The target is a YdhG-like domain-containing protein from Ornithinimicrobiaceae. The site is a surface of strands and loops, with helices contributing as well, and the binder is an antibody Fv. Every structure and outcome here is a computational prediction, and none comes from an assay.

Target sequence: MAQGEAVTAYLDSLPPTARERVELIRARVHATAPGLGEKISYGILTFTLDGRTVCYTAGYARHVAVYPLPDVSGDPDLAERMAPYVSGRGTLKFPHGAALPLDLVGDVAAAHLARLRGAGTA

Starting design: VH: QVQLVQSGAEVKKPGASVKVSCKASGYTFKLIPIHWVRQAPGQGLEWMGYIFQLFERIKYNEKFKGKATMTSDTSASTAYMELSSLRSDDTAVYYCARPTYGYVYLAYWGQGTTVTVSS VL: DIVMTQSPSTLSASVGDRVTITCKASQSIFKELAWYQQKPGKAPKLLISDATKLQSGVPSRFSGSGSGTEFTLTISSLQPDDFATYFCQQYYDDYDTFGQGTKLEIK

Binder residues carry the prefix H: (heavy chain) or L: (light chain), and target residues have none. Numbering is sequential along each chain and follows no antibody scheme. In the starting model, side chains from several of the binder's complementarity-determining regions (CDRs) gather around the target loop residue Tyr42. Each variant is compared with the parent sequence, the best design up to that point.

## Variant 1

What follows from changing H:phenylalanine 52 to leucine in CDR-H2?

Prediction: The computed effect is about neutral, and the parent sequence stays. Leucine rests against Tyr42 as phenylalanine does, although H:His35 loses its packing there. A smaller hydrophobic side chain seems adequate.

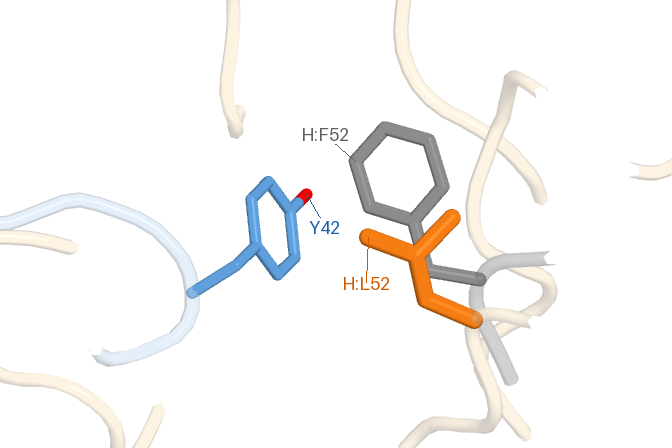
H:phenylalanine 52 (gray) to leucine (orange), with the target's Tyr42 in blue. In every panel, a dashed line is a polar contact in that particular model; the description keeps to bonds found in a majority of the models.

## Variant 2

How does H:proline 33 to asparagine, in CDR-H1, fare?

Prediction: This variant is less likely to bind, by the model. Proline lies against Tyr42, whereas the asparagine variant cannot be placed reliably. A rigid, nonpolar ring may suit the aromatic neighbour better than a flexible amide.

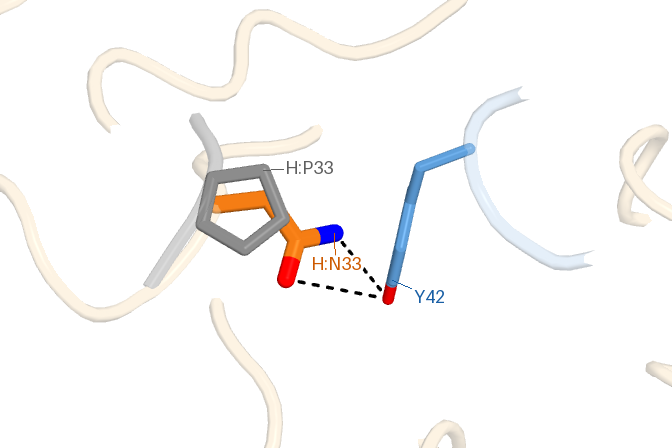
H:proline 33 to asparagine, beside Tyr42.

## Variant 3

In CDR-L3, what is the effect of L:aspartate 94 to tyrosine?

Prediction: The predicted effect is negative. Aspartate sits against Tyr42, and with tyrosine the arrangement of the complex becomes uncertain. This spot may prefer a short polar side chain.

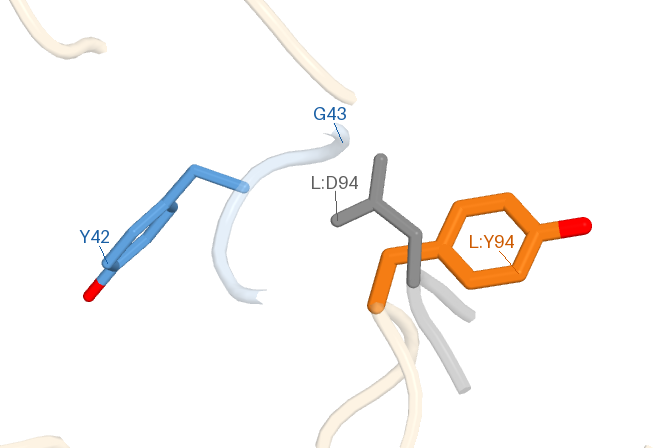
L:aspartate 94 to tyrosine, with Tyr42 and Gly43.

## Variant 4

What happens on mutating H:histidine 35 to arginine in CDR-H1?

Prediction: By the model, binding becomes less likely. Histidine both packs against Tyr42 and hydrogen-bonds to it. The variant yields no dependable structure, but long, charged arginine plausibly cannot reproduce that close fit.

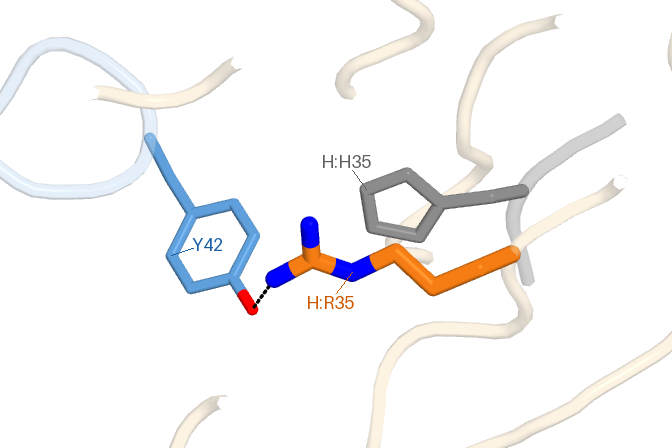
H:histidine 35 to arginine, next to Tyr42.

## Variant 5

Does H:proline 99 to phenylalanine, in CDR-H3, help or hurt?

Prediction: Its predicted effect is negative. Proline only grazes Tyr42, and the variant's placement is unresolved, so contacts give no clear explanation. Added bulk or an altered loop shape could be responsible.

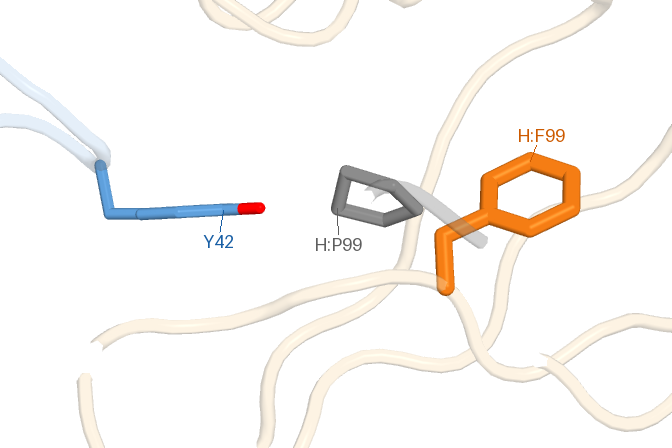
H:proline 99 to phenylalanine, shown with Tyr42.

## Variant 6

What does H:tyrosine 50 to leucine do in CDR-H2?

Prediction: It leaves the design less likely to bind, by the model. H:Tyr50 leans on Tyr42, while leucine's contacts cannot be assigned with confidence. The broad aromatic surface may matter here.

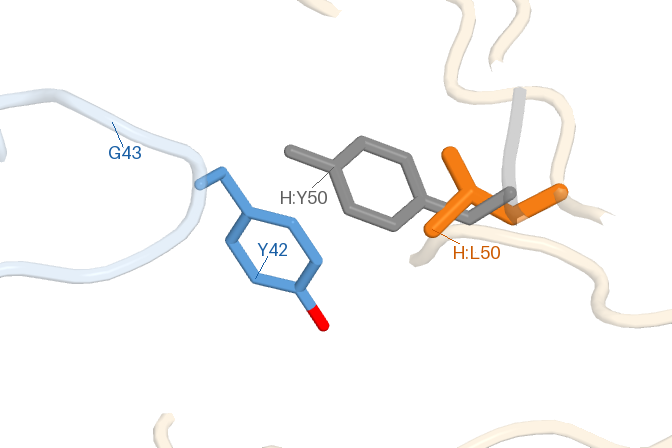
H:tyrosine 50 to leucine, near Tyr42 and Gly43.

## Variant 7

Further along CDR-H2, how does H:leucine 54 to tyrosine compare?

Prediction: The computed effect is negative. Leucine nestles against Tyr67, Pro68 and Gly90. The variant has no trustworthy geometry, so it is only an inference that tyrosine is too large for this patch.

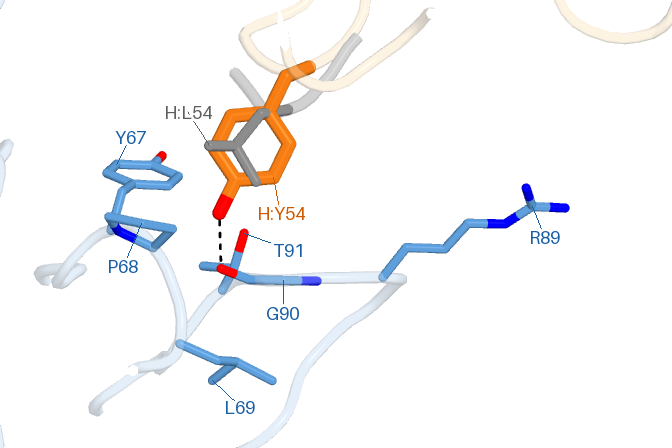
H:leucine 54 to tyrosine, with target residues including Tyr67, Pro68 and Gly90.

## Variant 8

What about H:tyrosine 50 to isoleucine, also in CDR-H2?

Prediction: The model rates this variant less likely to bind. The parent sequence's packing on Tyr42 gives way to an uncertain complex. Both leucine and isoleucine fall short, suggesting that hydrophobicity alone cannot replace this tyrosine.

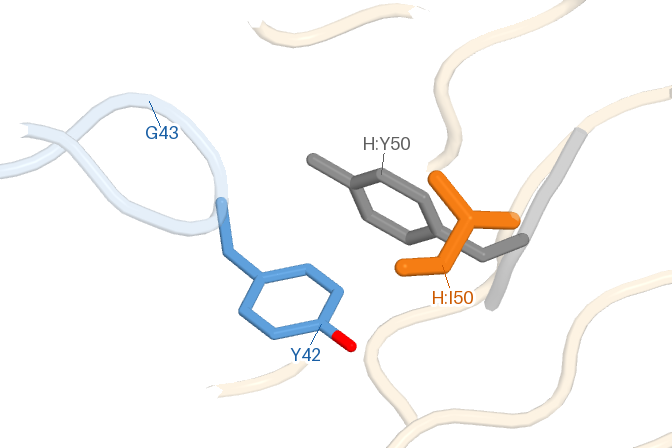
H:tyrosine 50 to isoleucine, overlaid on the parent sequence's pose, with Tyr42 and Gly43.

## Variant 9

In CDR-H1, what comes of H:leucine 31 to tyrosine?

Prediction: The mutation has a negative predicted effect. Leucine makes only glancing contact with Pro68, and the variant cannot be positioned with confidence. The contacts leave the cause open.

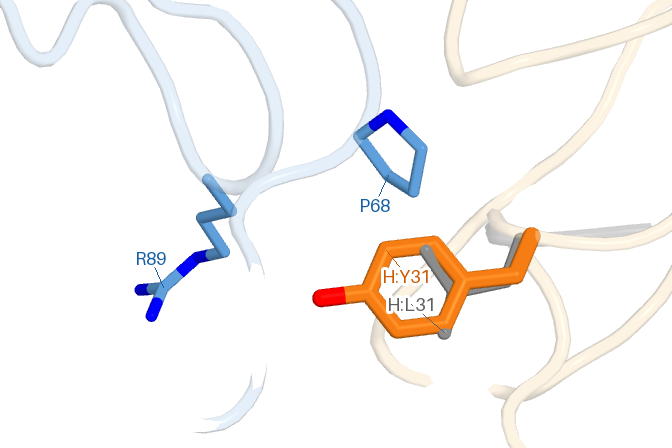
H:leucine 31 to tyrosine, with Pro68 and Arg89.

## Variant 10

How does L:aspartate 96 to tryptophan, in CDR-L3, fare?

Prediction: The variant is more likely to bind, by the model, and becomes the parent sequence. Aspartate has no consistent contact with the target, but tryptophan reaches Tyr42, and L:Asp94 gains packing against Ser41. The large indole probably encloses the target's ring more fully than a short, charged side chain can.

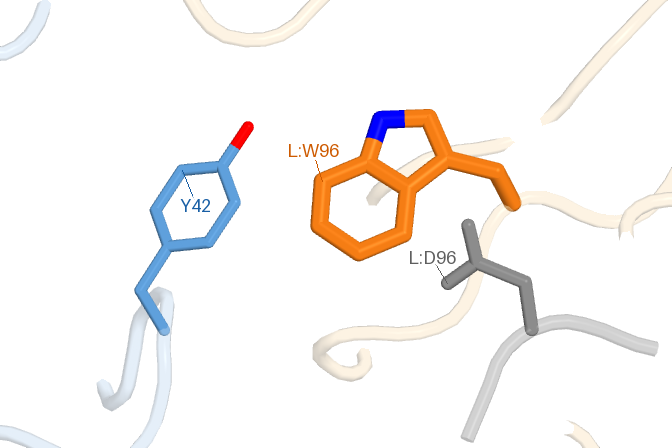
L:aspartate 96 to tryptophan, beside Tyr42.

## Variant 11

What follows from H:lysine 30 to threonine in CDR-H1?

Prediction: The predicted effect is strongly positive, and the mutation is carried forward. Lysine makes no lasting target contact, and threonine merely brushes Arg89, so contacts hardly explain the size of the gain. Removing a positive charge near that arginine may relieve repulsion.

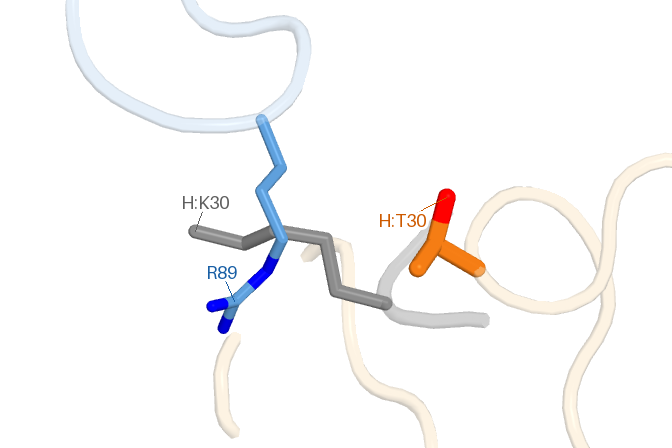
H:lysine 30 to threonine, near Arg89.

## Variant 12

Does H:histidine 35 to tryptophan, in CDR-H1, help or hurt?

Prediction: By the model, this variant is far less likely to bind. Tryptophan keeps a hydrogen bond to Tyr42 but loses the packing. Elsewhere, H:Tyr101 meets Pro68 and the L:Tyr91 backbone hydrogen-bonds to Lys39, without making up the loss. Together with the arginine result, this suggests a space sized for histidine.

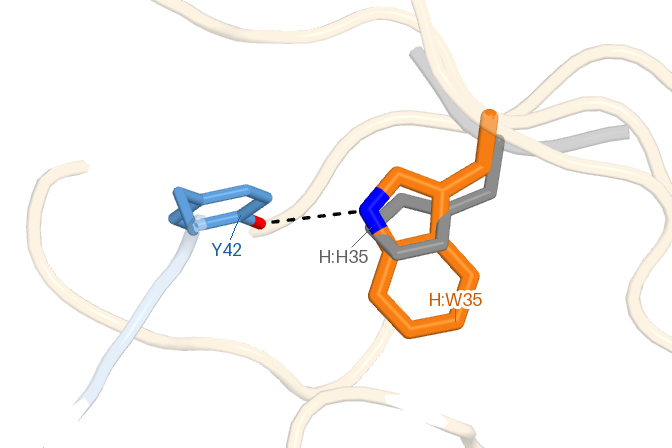
H:histidine 35 to tryptophan, with Tyr42.

## Variant 13

What is the effect of L:tryptophan 96 to tyrosine in CDR-L3?

Prediction: The modelled effect is negative, so tryptophan stays. Tyrosine still lies against Tyr42, but L:Asp94 loses its packing on Ser41. The decline comes despite new packing of H:Tyr101 on Pro68 and hydrogen bonds linking the L:Tyr91 backbone to Lys39 and L:Tyr92 to the Met1 backbone. The smaller ring may fill the space beside Tyr42 less well.

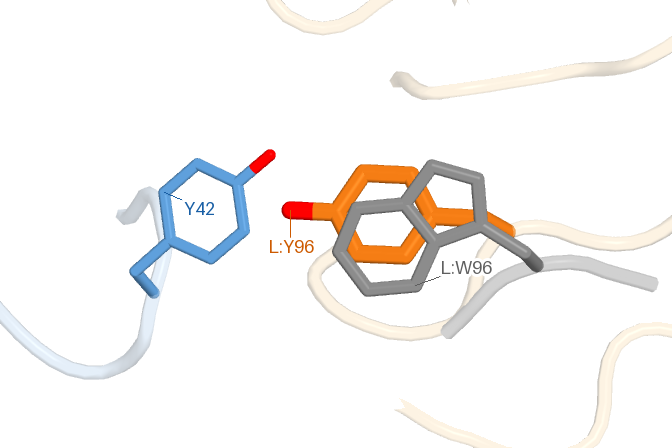
L:tryptophan 96 to tyrosine, next to Tyr42.

## Variant 14

In CDR-H3, what does H:valine 104 to tryptophan do?

Prediction: It makes the design far more likely to bind, by the model, and joins the parent sequence. Valine only skims Lys39, Ser41 and Tyr42. Tryptophan packs against these and against Thr48, Arg52 and Thr53, and it hydrogen-bonds to Ser41. H:Tyr103 also gains Gly51 as a partner, while H:Leu54 loses Pro68. The indole appears to span a strand surface that valine is too small to cover.

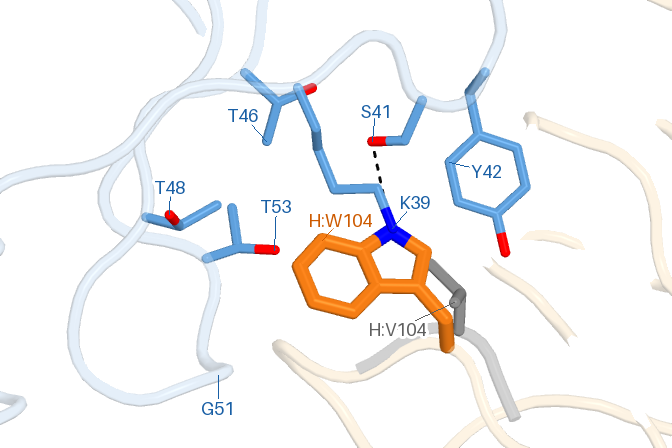
H:valine 104 to tryptophan, with target residues including Lys39, Ser41, Tyr42, Thr48 and Thr53.

## Variant 15

How does L:aspartate 94 to valine, in CDR-L3, compare?

Prediction: The predicted effect is strongly negative. In the current parent sequence, aspartate packs against Ser41 and Tyr42 and hydrogen-bonds to the backbone of Tyr42 and Gly43. Valine holds no stable contact, and packing is also lost between H:His35 and Tyr42 and between H:Trp104 and Thr53. Since tyrosine also does worse here, a compact carboxylate seems well matched to this loop's backbone.

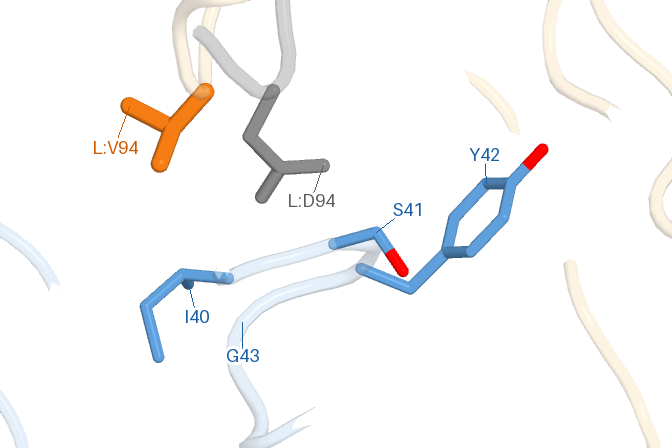
L:aspartate 94 to valine, with Ile40, Ser41, Tyr42 and Gly43.

## Variant 16

What comes of H:tyrosine 103 to glutamate in CDR-H3?

Prediction: Binding is less likely, by the model. Tyrosine covers Gly51 and Arg52, whereas glutamate retains only Arg52, although H:Arg57 gains packing on Tyr42. An opposite charge beside Arg52 apparently does not repay the lost ring surface.

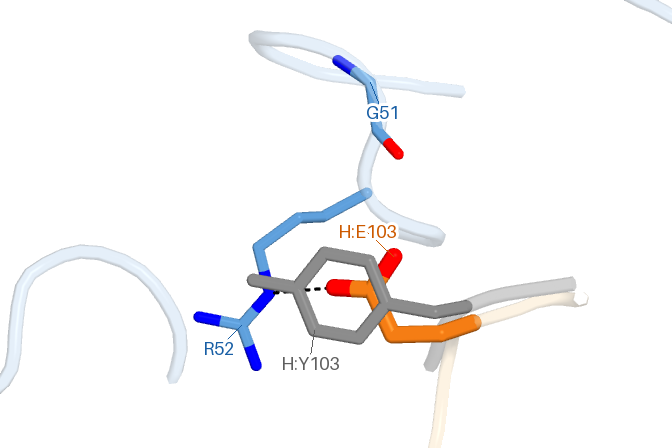
H:tyrosine 103 to glutamate, beside Gly51 and Arg52.

## What the predictions favor

The best design is variant 14, which combines L:aspartate 96 to tryptophan, H:lysine 30 to threonine and H:valine 104 to tryptophan. By the model, it is far more likely to bind than the starting design, and its interface is predicted with confidence.

Final design: VH: QVQLVQSGAEVKKPGASVKVSCKASGYTFTLIPIHWVRQAPGQGLEWMGYIFQLFERIKYNEKFKGKATMTSDTSASTAYMELSSLRSDDTAVYYCARPTYGYWYLAYWGQGTTVTVSS VL: DIVMTQSPSTLSASVGDRVTITCKASQSIFKELAWYQQKPGKAPKLLISDATKLQSGVPSRFSGSGSGTEFTLTISSLQPDDFATYFCQQYYDDYWTFGQGTKLEIK

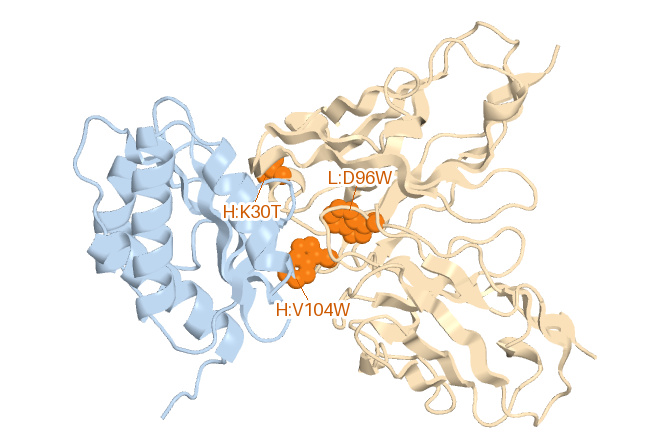
The whole final complex, with the target pale blue, the binder pale orange and the side chains that differ from the start as orange spheres.

Above all, the predictions favor a close enclosure of Tyr42, built largely from rings: H:Pro33, the hydrogen-bonding H:His35, H:Tyr50, H:Phe52 and L:Trp96. Leucine serves about equally well in place of H:Phe52. L:Asp94 adds a short polar side chain that holds the target loop's backbone.

Along the neighbouring strands and loop, they favor large aromatics, H:Trp104 and H:Tyr103. Leucine is preferred to tyrosine at H:54, beside Tyr67 and Gly90, and small, neutral H:Thr30 to lysine near Arg89. Other modelled contacts remain untested by mutation, including H:Phe55 against Tyr42, Ile44, Tyr56 and Tyr67, the H:Gly102 backbone bonded to Thr53, and the salt bridge from L:Glu32 to Lys39.

The predictions argue against added bulk at H:31, H:35, H:54 and H:99, against giving up the rings at H:33, H:50 and H:103, and against replacing L:Asp94. Larger side chains pay off at L:96 and H:104, where the original residues scarcely reach the target, but H:31 and H:99 show that sparse contact is no guarantee that a bigger residue will help.